Client: The target is a double-stranded RNA-binding domain of human Staufen homolog 2: SEISLVFEIALKRNMPVSFEVIKESGPPHMKSFVTRVSVGEFSAEGEGNSKKLSKKRAATTVLQELKK

The starting antibody Fv is: VH: QVQLQQSGPRLVRPSQTLSLTCAISGDSVDAPGVAWSWIRQSPSRGLEWLGRTLVSLIKDNYYAVSVKSRITVNPDTSRNQFTLQLNSVTPEDTALYYCAREGFANGTSIVFDYWGQGTLVTVSS VL: QSALTQPASVSGSPGQSITISCTGTSSDVGRGEHLSWYQQHPDKAPKVLLYDVSKRISGVSSRFSGSKSGNTASLTISGLQAEDQADYHCSSTDSSNDWVFGGGTKLTVL

This is the structural model for those sequences.
């Protein structure tokens, strides 16, 4: 939902989008991932114990920058 | 697989309203992360984007400057389709009209990834 | 009048390479945002080949490549084949958020 909203804001404003895992650390049972999202000139990072969660958290943060 | 099926009249008289319909299968008009557009093609102007509708989490319409005073694009979620209305047409509006979906290629750049088969509309007296 | 300028036609023989140019302004091709190429066979709708200047849609042959320098984008088709005979269109968005297209180029394979 947060990720979908990022793409819809980008569609409305014709902005390019990128999600990139920029850091992967920790042992296999305690993995940590950092994902960076860029939407046009805006960017944010999110951290989680899975790539999906780090992506979701990056999206949540960039939405704060894209709104008000 | 996503398919866009167009329908509508092929002959419209000057000053009248051109109306076309694009029925969607394999996707929903209110699917998140996509938009739905009308594009026309003529020998003199080539491909020309007219406008789009975005209907899921953000409900928004956006129209090309050249036609924005005359155009409406309307989604219809109950019929899973979207329409074009272009008012006050002249012979310069004669063209092959396409509907198309806007989606993100590889999650990064917007492209028109699915197109209807096209409807040739002639505007003449 | 199309917003972006393409040659009306180009031709080549099987096995050769050809290049189709697409020239705009600093407000569209020069920005390079959502710069795409479409292939259109006779009586068919366009089909996207490249996005983001040079990236191929999945399933598109590596014979198709793209580049951009300043306000001119280029589509190059190497190893020309009969099925490449089609119209080719470039597109991008401009600084007013409108989509703009080239006038199209008819490629004839001799």
């Amino acid at each position: 939902s947060e990720i979908s909203l990022v793409f819809e804001i980008a569609l409305k404003r014709n902005m390019p989008v990128s999600f990139e895992v920029i850091k992967e650390s920790g042992p296999p049972h305690m993995k940590s991932f950092v994902t960076r999202v860029s939407v046009g000139e805006f960017s944010a990072e999110g951290e989680g114990n899975s790539k999906k969660l780090s992506k979701k958290r990056a999206a949540t943060t960039v939405l704060q920058e894209l709104k008000k | 697989q996503v398919q866009l099926q167009q329908s509508g009249p092929r002959l419209v008289r000057p000053s009248q309203t051109l109306s076309l319909t694009c029925a969607i299968s394999g996707d929903s008009v209110d699917a998140p992360g996509v938009a739905w557009s009308w594009i026309r093609q003529s020998p003199s102007r080539g491909l020309e984007w007219l406008g789009r509708t975005l209907v899921s989490l953000i409900k928004d319409n956006y129209y090309a400057v050249s036609v924005k005073s005359r155009i409406t694009v309307n989604p219809d979620t109950s019929r899973n389709q979207f329409t074009l209305q272009l008012n006050s047409v002249t012979p310069e509006d004669t063209a092959l009209y396409y509907c198309a979906r806007e989606g993100f290629a590889n999650g990064t750049s917007i492209v028109f990834d699915y197109w209807g088969q096209g409807t040739l509309v002639t505007v003449s007296s | 009048q199309s917003a972006l300028t393409q040659p009306a036609s180009v031709s080549g023989s099987p096995g050769q390479s050809i290049t189709i140019s697409c020239t705009g302004t600093s407000s569209d091709v020069g920005r390079g945002e959502h710069l795409s190429w479409y292939q259109q066979h006779p009586d068919k709708a366009p089909k996207v080949l490249l996005y983001d200047v040079s990236k191929r849609i999945s399933g598109v042959s590596s014979r198709f490549s793209g580049s951009k320098s300043g306000n001119t984008a280029s589509l190059t088709i190497s190893g020309l084949q009969a099925e490449d005979q089609a119209d080719y269109h470039c597109s991008s968005t401009d600084s007013s958020n409108d989509w703009v297209f080239g006038g199209g180029t008819k490629l004839t394979v001799l």

What does the site look like?

Consultant: It centres on a target helix running from S4 to R13, followed by loop residues N14 to P16 and strand residue V17. The VH loops cover the helix and reach V17, while VL meets N14 and P16. Numbering is sequential along each chain; binder residues carry VH or VL, and unprefixed residues are the target's. Every structure and binding outcome here is computed, and none is measured.

Client: In the first round, which direction does binding move with VH P32→D?

Consultant: Nowhere; predicted binding stays flat. This CDR-H1 proline only grazes S4 and E8. Aspartate puts a negative charge near E8, perhaps offset by a new salt bridge between VH D60 and K12. The starting design remains the parent sequence, the best so far, on which the next round builds.

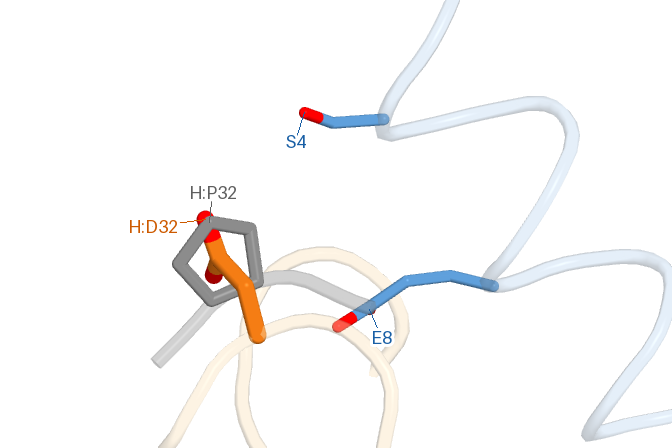
VH P32→D beside target S4 and E8, with the old side chain gray, the new one orange and target residues blue. Each close-up shows one of several predicted models, with close polar atoms joined by dashes; the description keeps to bonds found in a majority of the models.

Client: Where does VH G107→W stand relative to the parent sequence?

Consultant: Far behind in predicted binding. The CDR-H3 glycine lightly touches F7 and V17, and with tryptophan no reliable pose emerges. The loop may need glycine's small size or flexibility.

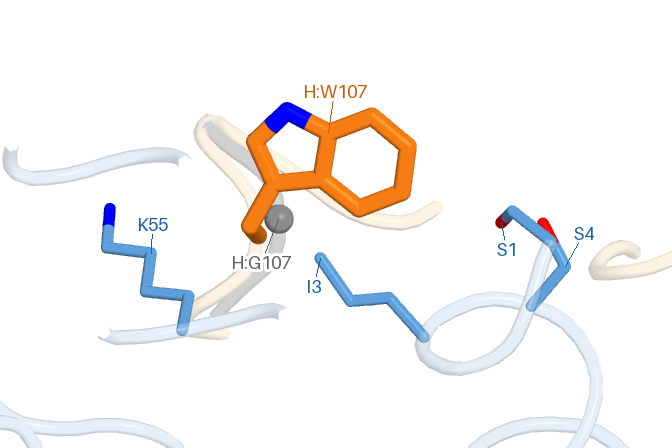
VH G107→W with target S1, I3, S4 and K55, the old binder overlaid on the new pose.

Client: If we swap in VH S56→N, does the binder hold on any differently?

Consultant: Yes, it is predicted to lose much of its hold. The CDR-H2 serine hydrogen-bonds to E8, and the longer amide may not fit that geometry, though the variant's placement is too uncertain to tell.

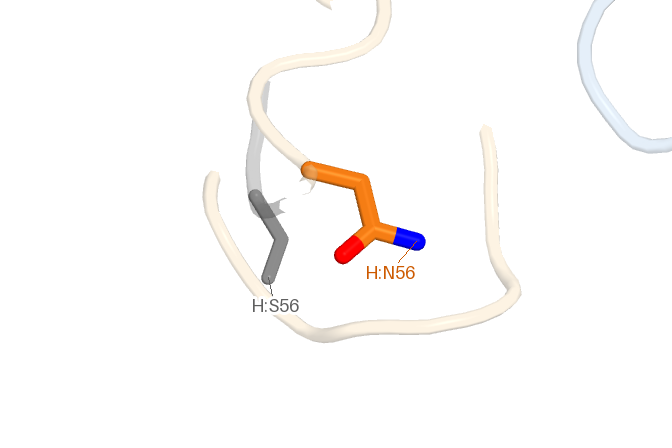
VH S56→N, the old binder overlaid on the new pose, with no target residue close enough to draw.

Client: What verdict would you give VH P32→S with VL N97→G?

Consultant: Unfavourable; modelled binding goes down. Serine skims S4 and E8 as proline does. In CDR-L3, glycine keeps the backbone hydrogen bond to N14 but gives up asparagine's packing there. That is a plausible cost, although neither substitution is isolated.

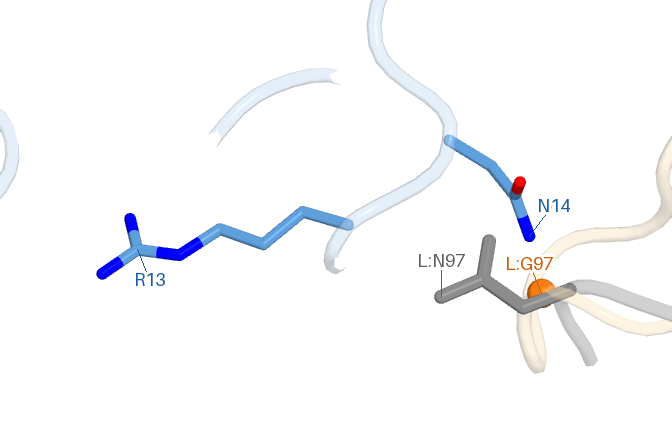
VL N97→G beside target R13 and N14.

Client: Which way does binding move with VH F104→I and VH T108→W?

Consultant: Downward, in the prediction. Phenylalanine lies across F7, A10, L11 and V17, whereas isoleucine reaches only F7. Tryptophan trades threonine's backbone pairing with V17 for contacts with F19, E20, V21, T35, K51 and K55. The pose shifts and VH S56 loses its bond to E8, so the new surface apparently fails to repay the losses.

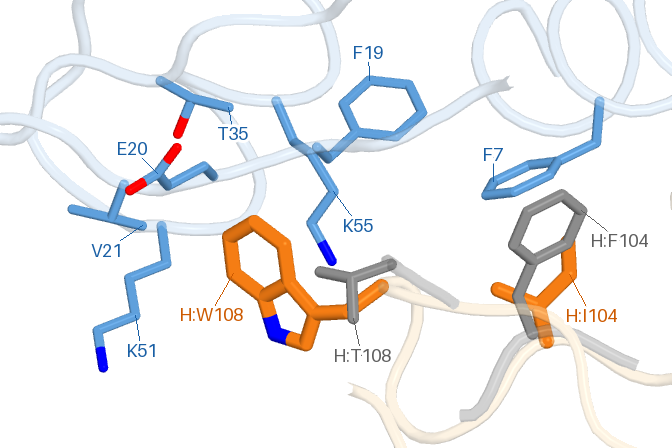
VH F104→I and VH T108→W with target F7, F19, E20, V21, T35, K51 and K55, the old binder overlaid on the new pose.

Client: Where does VH G33→I with VH D60→S stand?

Consultant: Far behind the parent sequence, as computed. The glycine backbone bonds to E8 and the aspartate rests against K12. The variant has no dependable pose, so I cannot say which substitution is responsible.

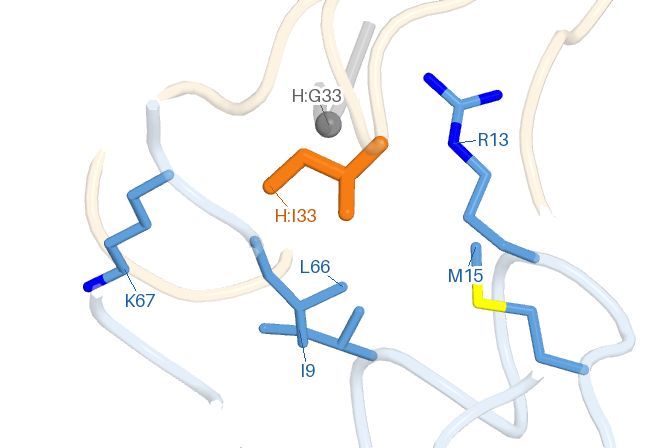
VH G33→I with target I9, R13, M15, L66 and K67, the old binder overlaid on the new pose.

Client: Does the hold change with VH P32→K and VH R52→Y?

Consultant: Yes, the predicted hold is much weaker. The proline makes little contact, but the arginine hydrogen-bonds to N14 and the L11 backbone. Tyrosine may be unable to replace those bonds, though paired changes and an unsettled pose leave that a guess.

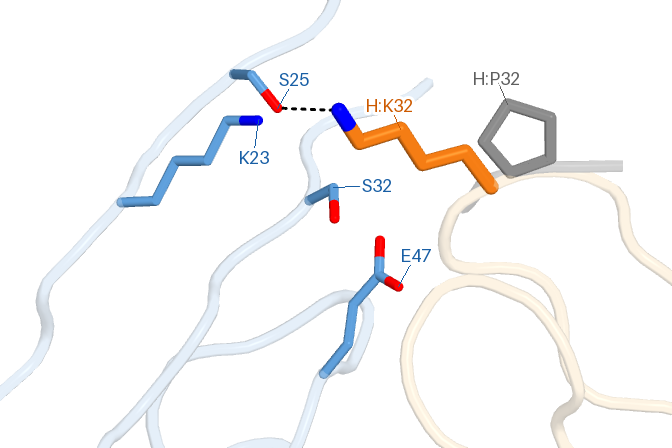
VH P32→K with target K23, S25, S32 and E47, the old binder overlaid on the new pose.

Client: What is your verdict on VH L57→F with VH T108→S?

Consultant: Strongly unfavourable; expected binding falls steeply. Leucine fits against S4, L5 and E8, with a backbone bond to E8, while threonine pairs with the V17 backbone. A ring might crowd the helix, or serine might loosen CDR-H3, but there is no trustworthy pose to decide it.

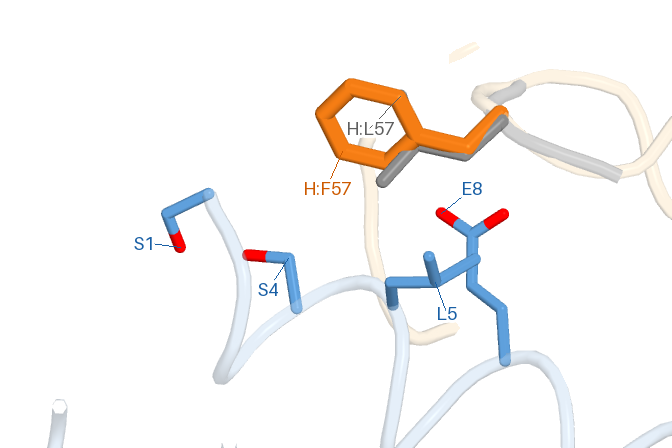
VH L57→F beside target S1, S4, L5 and E8.

Client: Which direction does binding take with VH G33→M?

Consultant: Upward, by a large predicted margin, and this becomes the parent sequence. Methionine keeps the backbone bond to E8 and adds packing against F7. Its flexible, unbranched chain may reach the ring where the earlier isoleucine could not, though that round also changes VH D60. Elsewhere, VH R52 moves its bonding from L11 and N14 to the K12 backbone, VH D60 forms a salt bridge with K12, and VL N97 bonds to the R13 backbone.

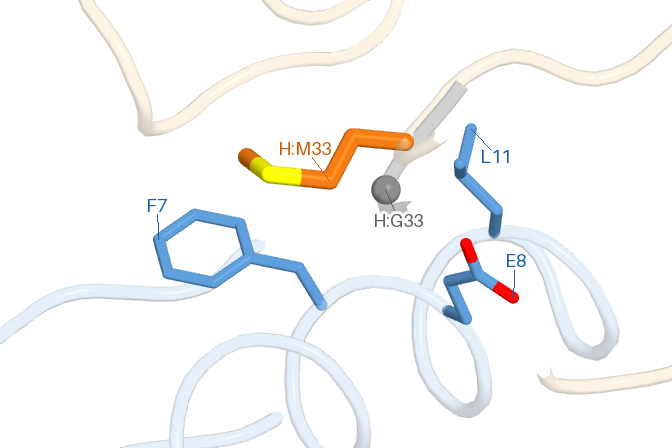
VH G33→M beside target F7, E8 and L11.

Client: Where does VH I110→Y stand against that parent sequence?

Consultant: Far behind, by prediction. Isoleucine nestles against L11 and N14, and the tyrosine variant finds no convincing placement. The space is probably too tight for an aromatic ring.

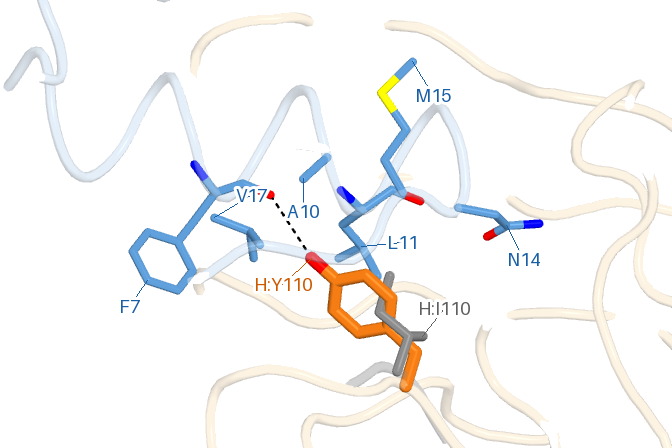
VH I110→Y with target F7, A10, L11, N14, M15 and V17.

Client: If we swap in VH E102→S and VL H34→N, is the hold any different?

Consultant: Yes, it is predicted to hold on better, and both are carried forward. Glutamate only brushes L11 and N14, and serine only L11. In CDR-L1, asparagine keeps histidine's bond to the N14 backbone and its P16 packing, but drops the other N14 contacts. VH F104 regains A10, while the VH D60 salt bridge goes. These contacts do not clearly explain the gain.

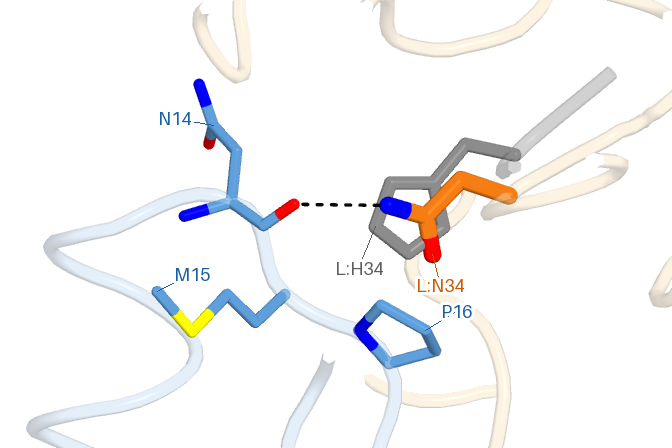
VL H34→N beside target N14, M15 and P16.

Client: How would you judge VH L54→R with VH I58→R?

Consultant: Very unfavourable; computed binding drops sharply. VH R54 retains leucine's contacts with L11 and K12 and even adds a salt bridge to E8. However, VH R58 gives up isoleucine's packing on L5, E8 and I9 and its backbone bond to E8, and brings positive charge near K12. Lost hydrophobic cover and repulsion probably outweigh the bridge.

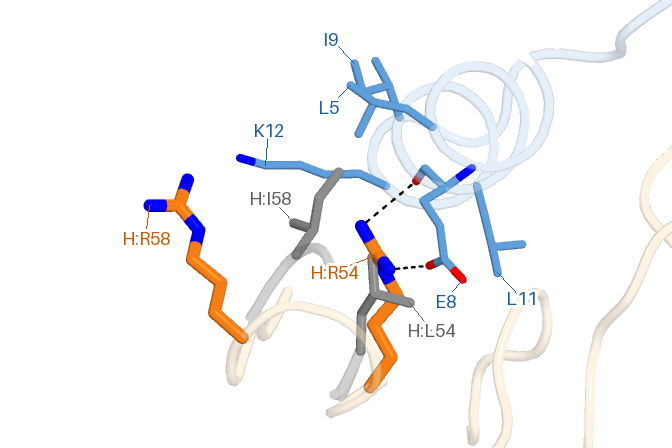
VH L54→R and VH I58→R with target L5, E8, I9, L11 and K12.

Client: Which way does binding go with VH F104→Y and VL E33→F?

Consultant: Nowhere much in the prediction, so neither is kept. Tyrosine preserves the ring's contacts, adds P16, and hydrogen-bonds to the L11 and M15 backbones. VL F33 extends glutamate's P16 contact to the target loop at G40 and E41. Meanwhile VH L57 and VH I58 lose their backbone bonds to E8, which may cancel the gains.

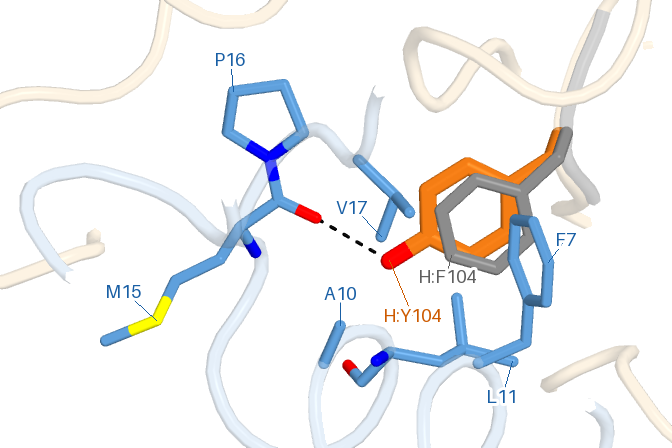
VH F104→Y with target F7, A10, L11, M15, P16 and V17.

Client: Where does VH V29→I with VL E33→L stand?

Consultant: Slightly ahead in predicted binding, and both join the parent sequence. Neither residue at VH position 29 makes steady target contact. Leucine keeps P16 and adds G40, and VL R31 gains a salt bridge with E41, though VH L57 loses its bond to E8. Removing a negative charge near E41 may help, but the credit cannot be divided.

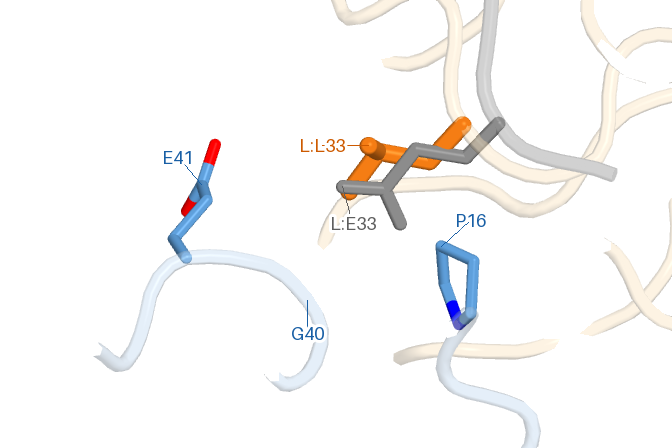
VL E33→L beside target P16, G40 and E41.

Client: Does the binder hold on differently with VH R52→K and VL R31→N?

Consultant: Yes, it loses hold in the model. Lysine keeps arginine's K12 contacts and adds hydrogen bonds to N14 and the L11 backbone. Asparagine forfeits the E41 salt bridge and makes no lasting contact. That loss could be the cause, though lysine may contribute too.

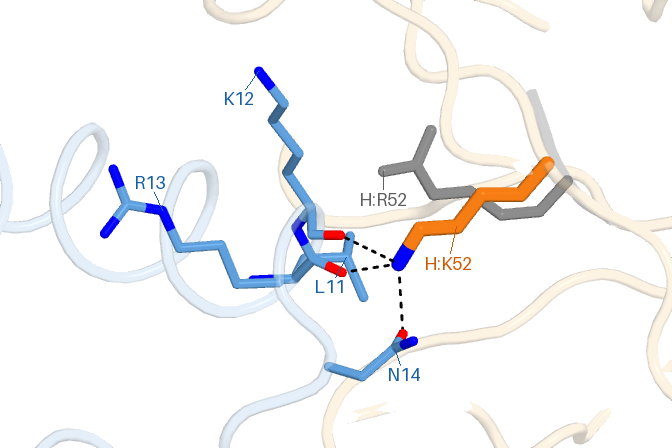
VH R52→K beside target L11, K12, R13 and N14.

Client: What verdict does VH L57→N get?

Consultant: Neutral; predicted binding is flat, and leucine stays. Leucine touches S4 and E8, while asparagine leaves S4 and hydrogen-bonds to E8. VH M33, VH S56 and VH I58 lose their own bonds to E8, so the glutamate seems merely to exchange partners.

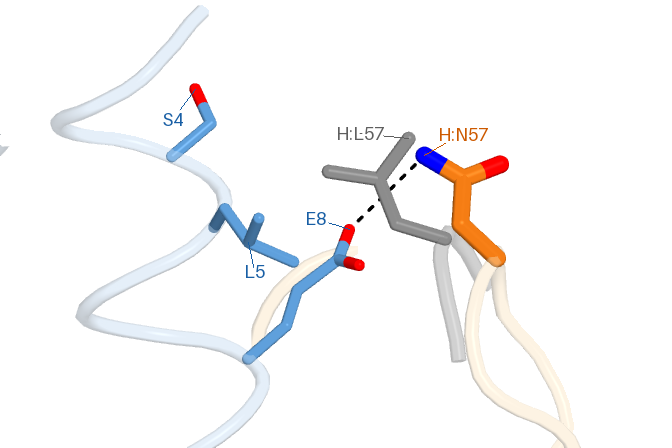
VH L57→N beside target S4, L5 and E8.

Client: Which direction does binding move with VH F104→L and VH G107→Y?

Consultant: Steeply downward, as modelled. Leucine keeps F7 but lets go of A10, L11 and V17. Tyrosine presses on F7, which glycine only skirts, and VH A35 and VH L54 both lose L11. As with the earlier isoleucine, an aliphatic chain seems to cover this patch poorly, though bulk at VH position 107 is also suspect.

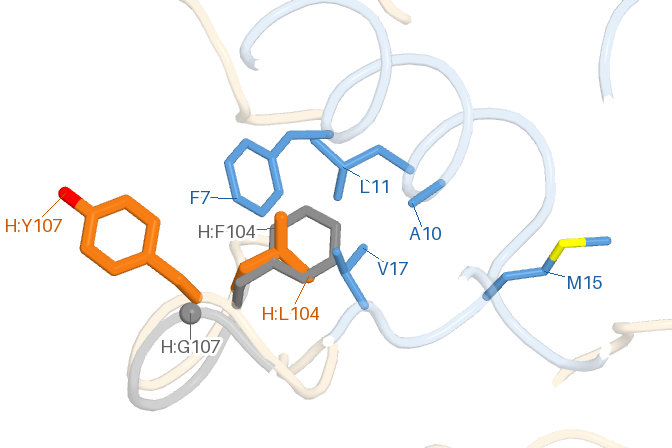
VH F104→L and VH G107→Y with target F7, A10, L11, M15 and V17.

Client: Where does VH T108→W stand on its own?

Consultant: Behind the parent sequence in predicted binding. Tryptophan keeps the backbone pairing with V17 and adds S18, but VH A35 loses L11 and VH R52 stops packing against K12. Its bulk may disturb the fit over the helix.

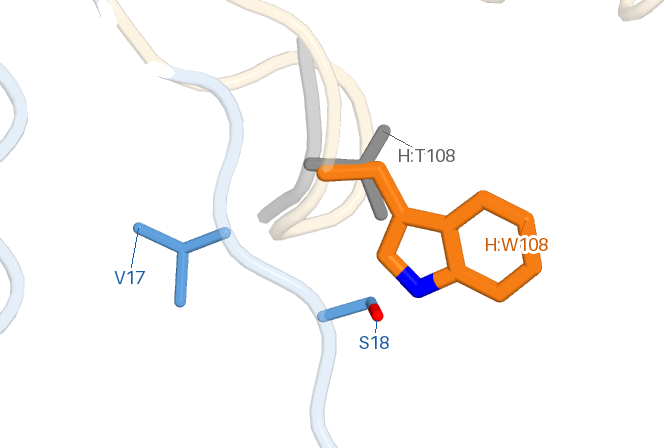
VH T108→W beside target V17 and S18.

Client: Which design is best overall?

Consultant: The one carrying VH V29→I, VH G33→M, VH E102→S, VL E33→L and VL H34→N. It is predicted to bind far better than the start, with a confidently modelled interface: VH: QVQLQQSGPRLVRPSQTLSLTCAISGDSIDAPMVAWSWIRQSPSRGLEWLGRTLVSLIKDNYYAVSVKSRITVNPDTSRNQFTLQLNSVTPEDTALYYCARSGFANGTSIVFDYWGQGTLVTVSS VL: QSALTQPASVSGSPGQSITISCTGTSSDVGRGLNLSWYQQHPDKAPKVLLYDVSKRISGVSSRFSGSKSGNTASLTISGLQAEDQADYHCSSTDSSNDWVFGGGTKLTVL

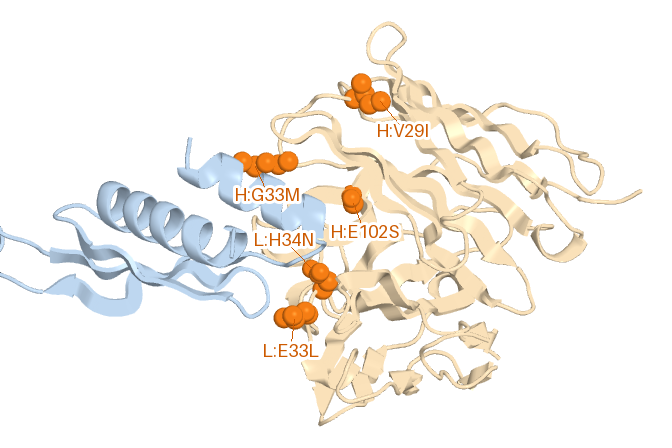
The whole final complex, with the target pale blue, the binder pale orange and side chains that differ from the start as orange spheres.

Client: So what does this target want from a binder?

Consultant: The predictions favour hydrophobic cover along the helix: flexible methionine at VH 33 against F7, an aromatic ring at VH 104 across F7, A10, L11 and V17, and aliphatic chains at VH 54, 58 and 110. Methionine is the clearest gain, because its round changes nothing else.

Around that core, they favour a small hydroxyl at VH 56 for E8, VH R52 at the K12 backbone, and VH T108 paired with V17. On the VL side, the preferred design places VL N34, VL N97 and VL W99 around N14, nonpolar VL L33 against P16 and G40, and positive VL R31 opposite E41, although the evidence here comes from contacts and paired substitutions.

They disfavour large aromatics at VH 107, 108 and 110 and asparagine at VH 56. Paired rounds also caution against positive charge at VH 58 near K12, and against removing the ring at VH 104. Extra contacts alone do not raise predicted binding reliably, especially when the existing fit around E8 and L11 is disturbed.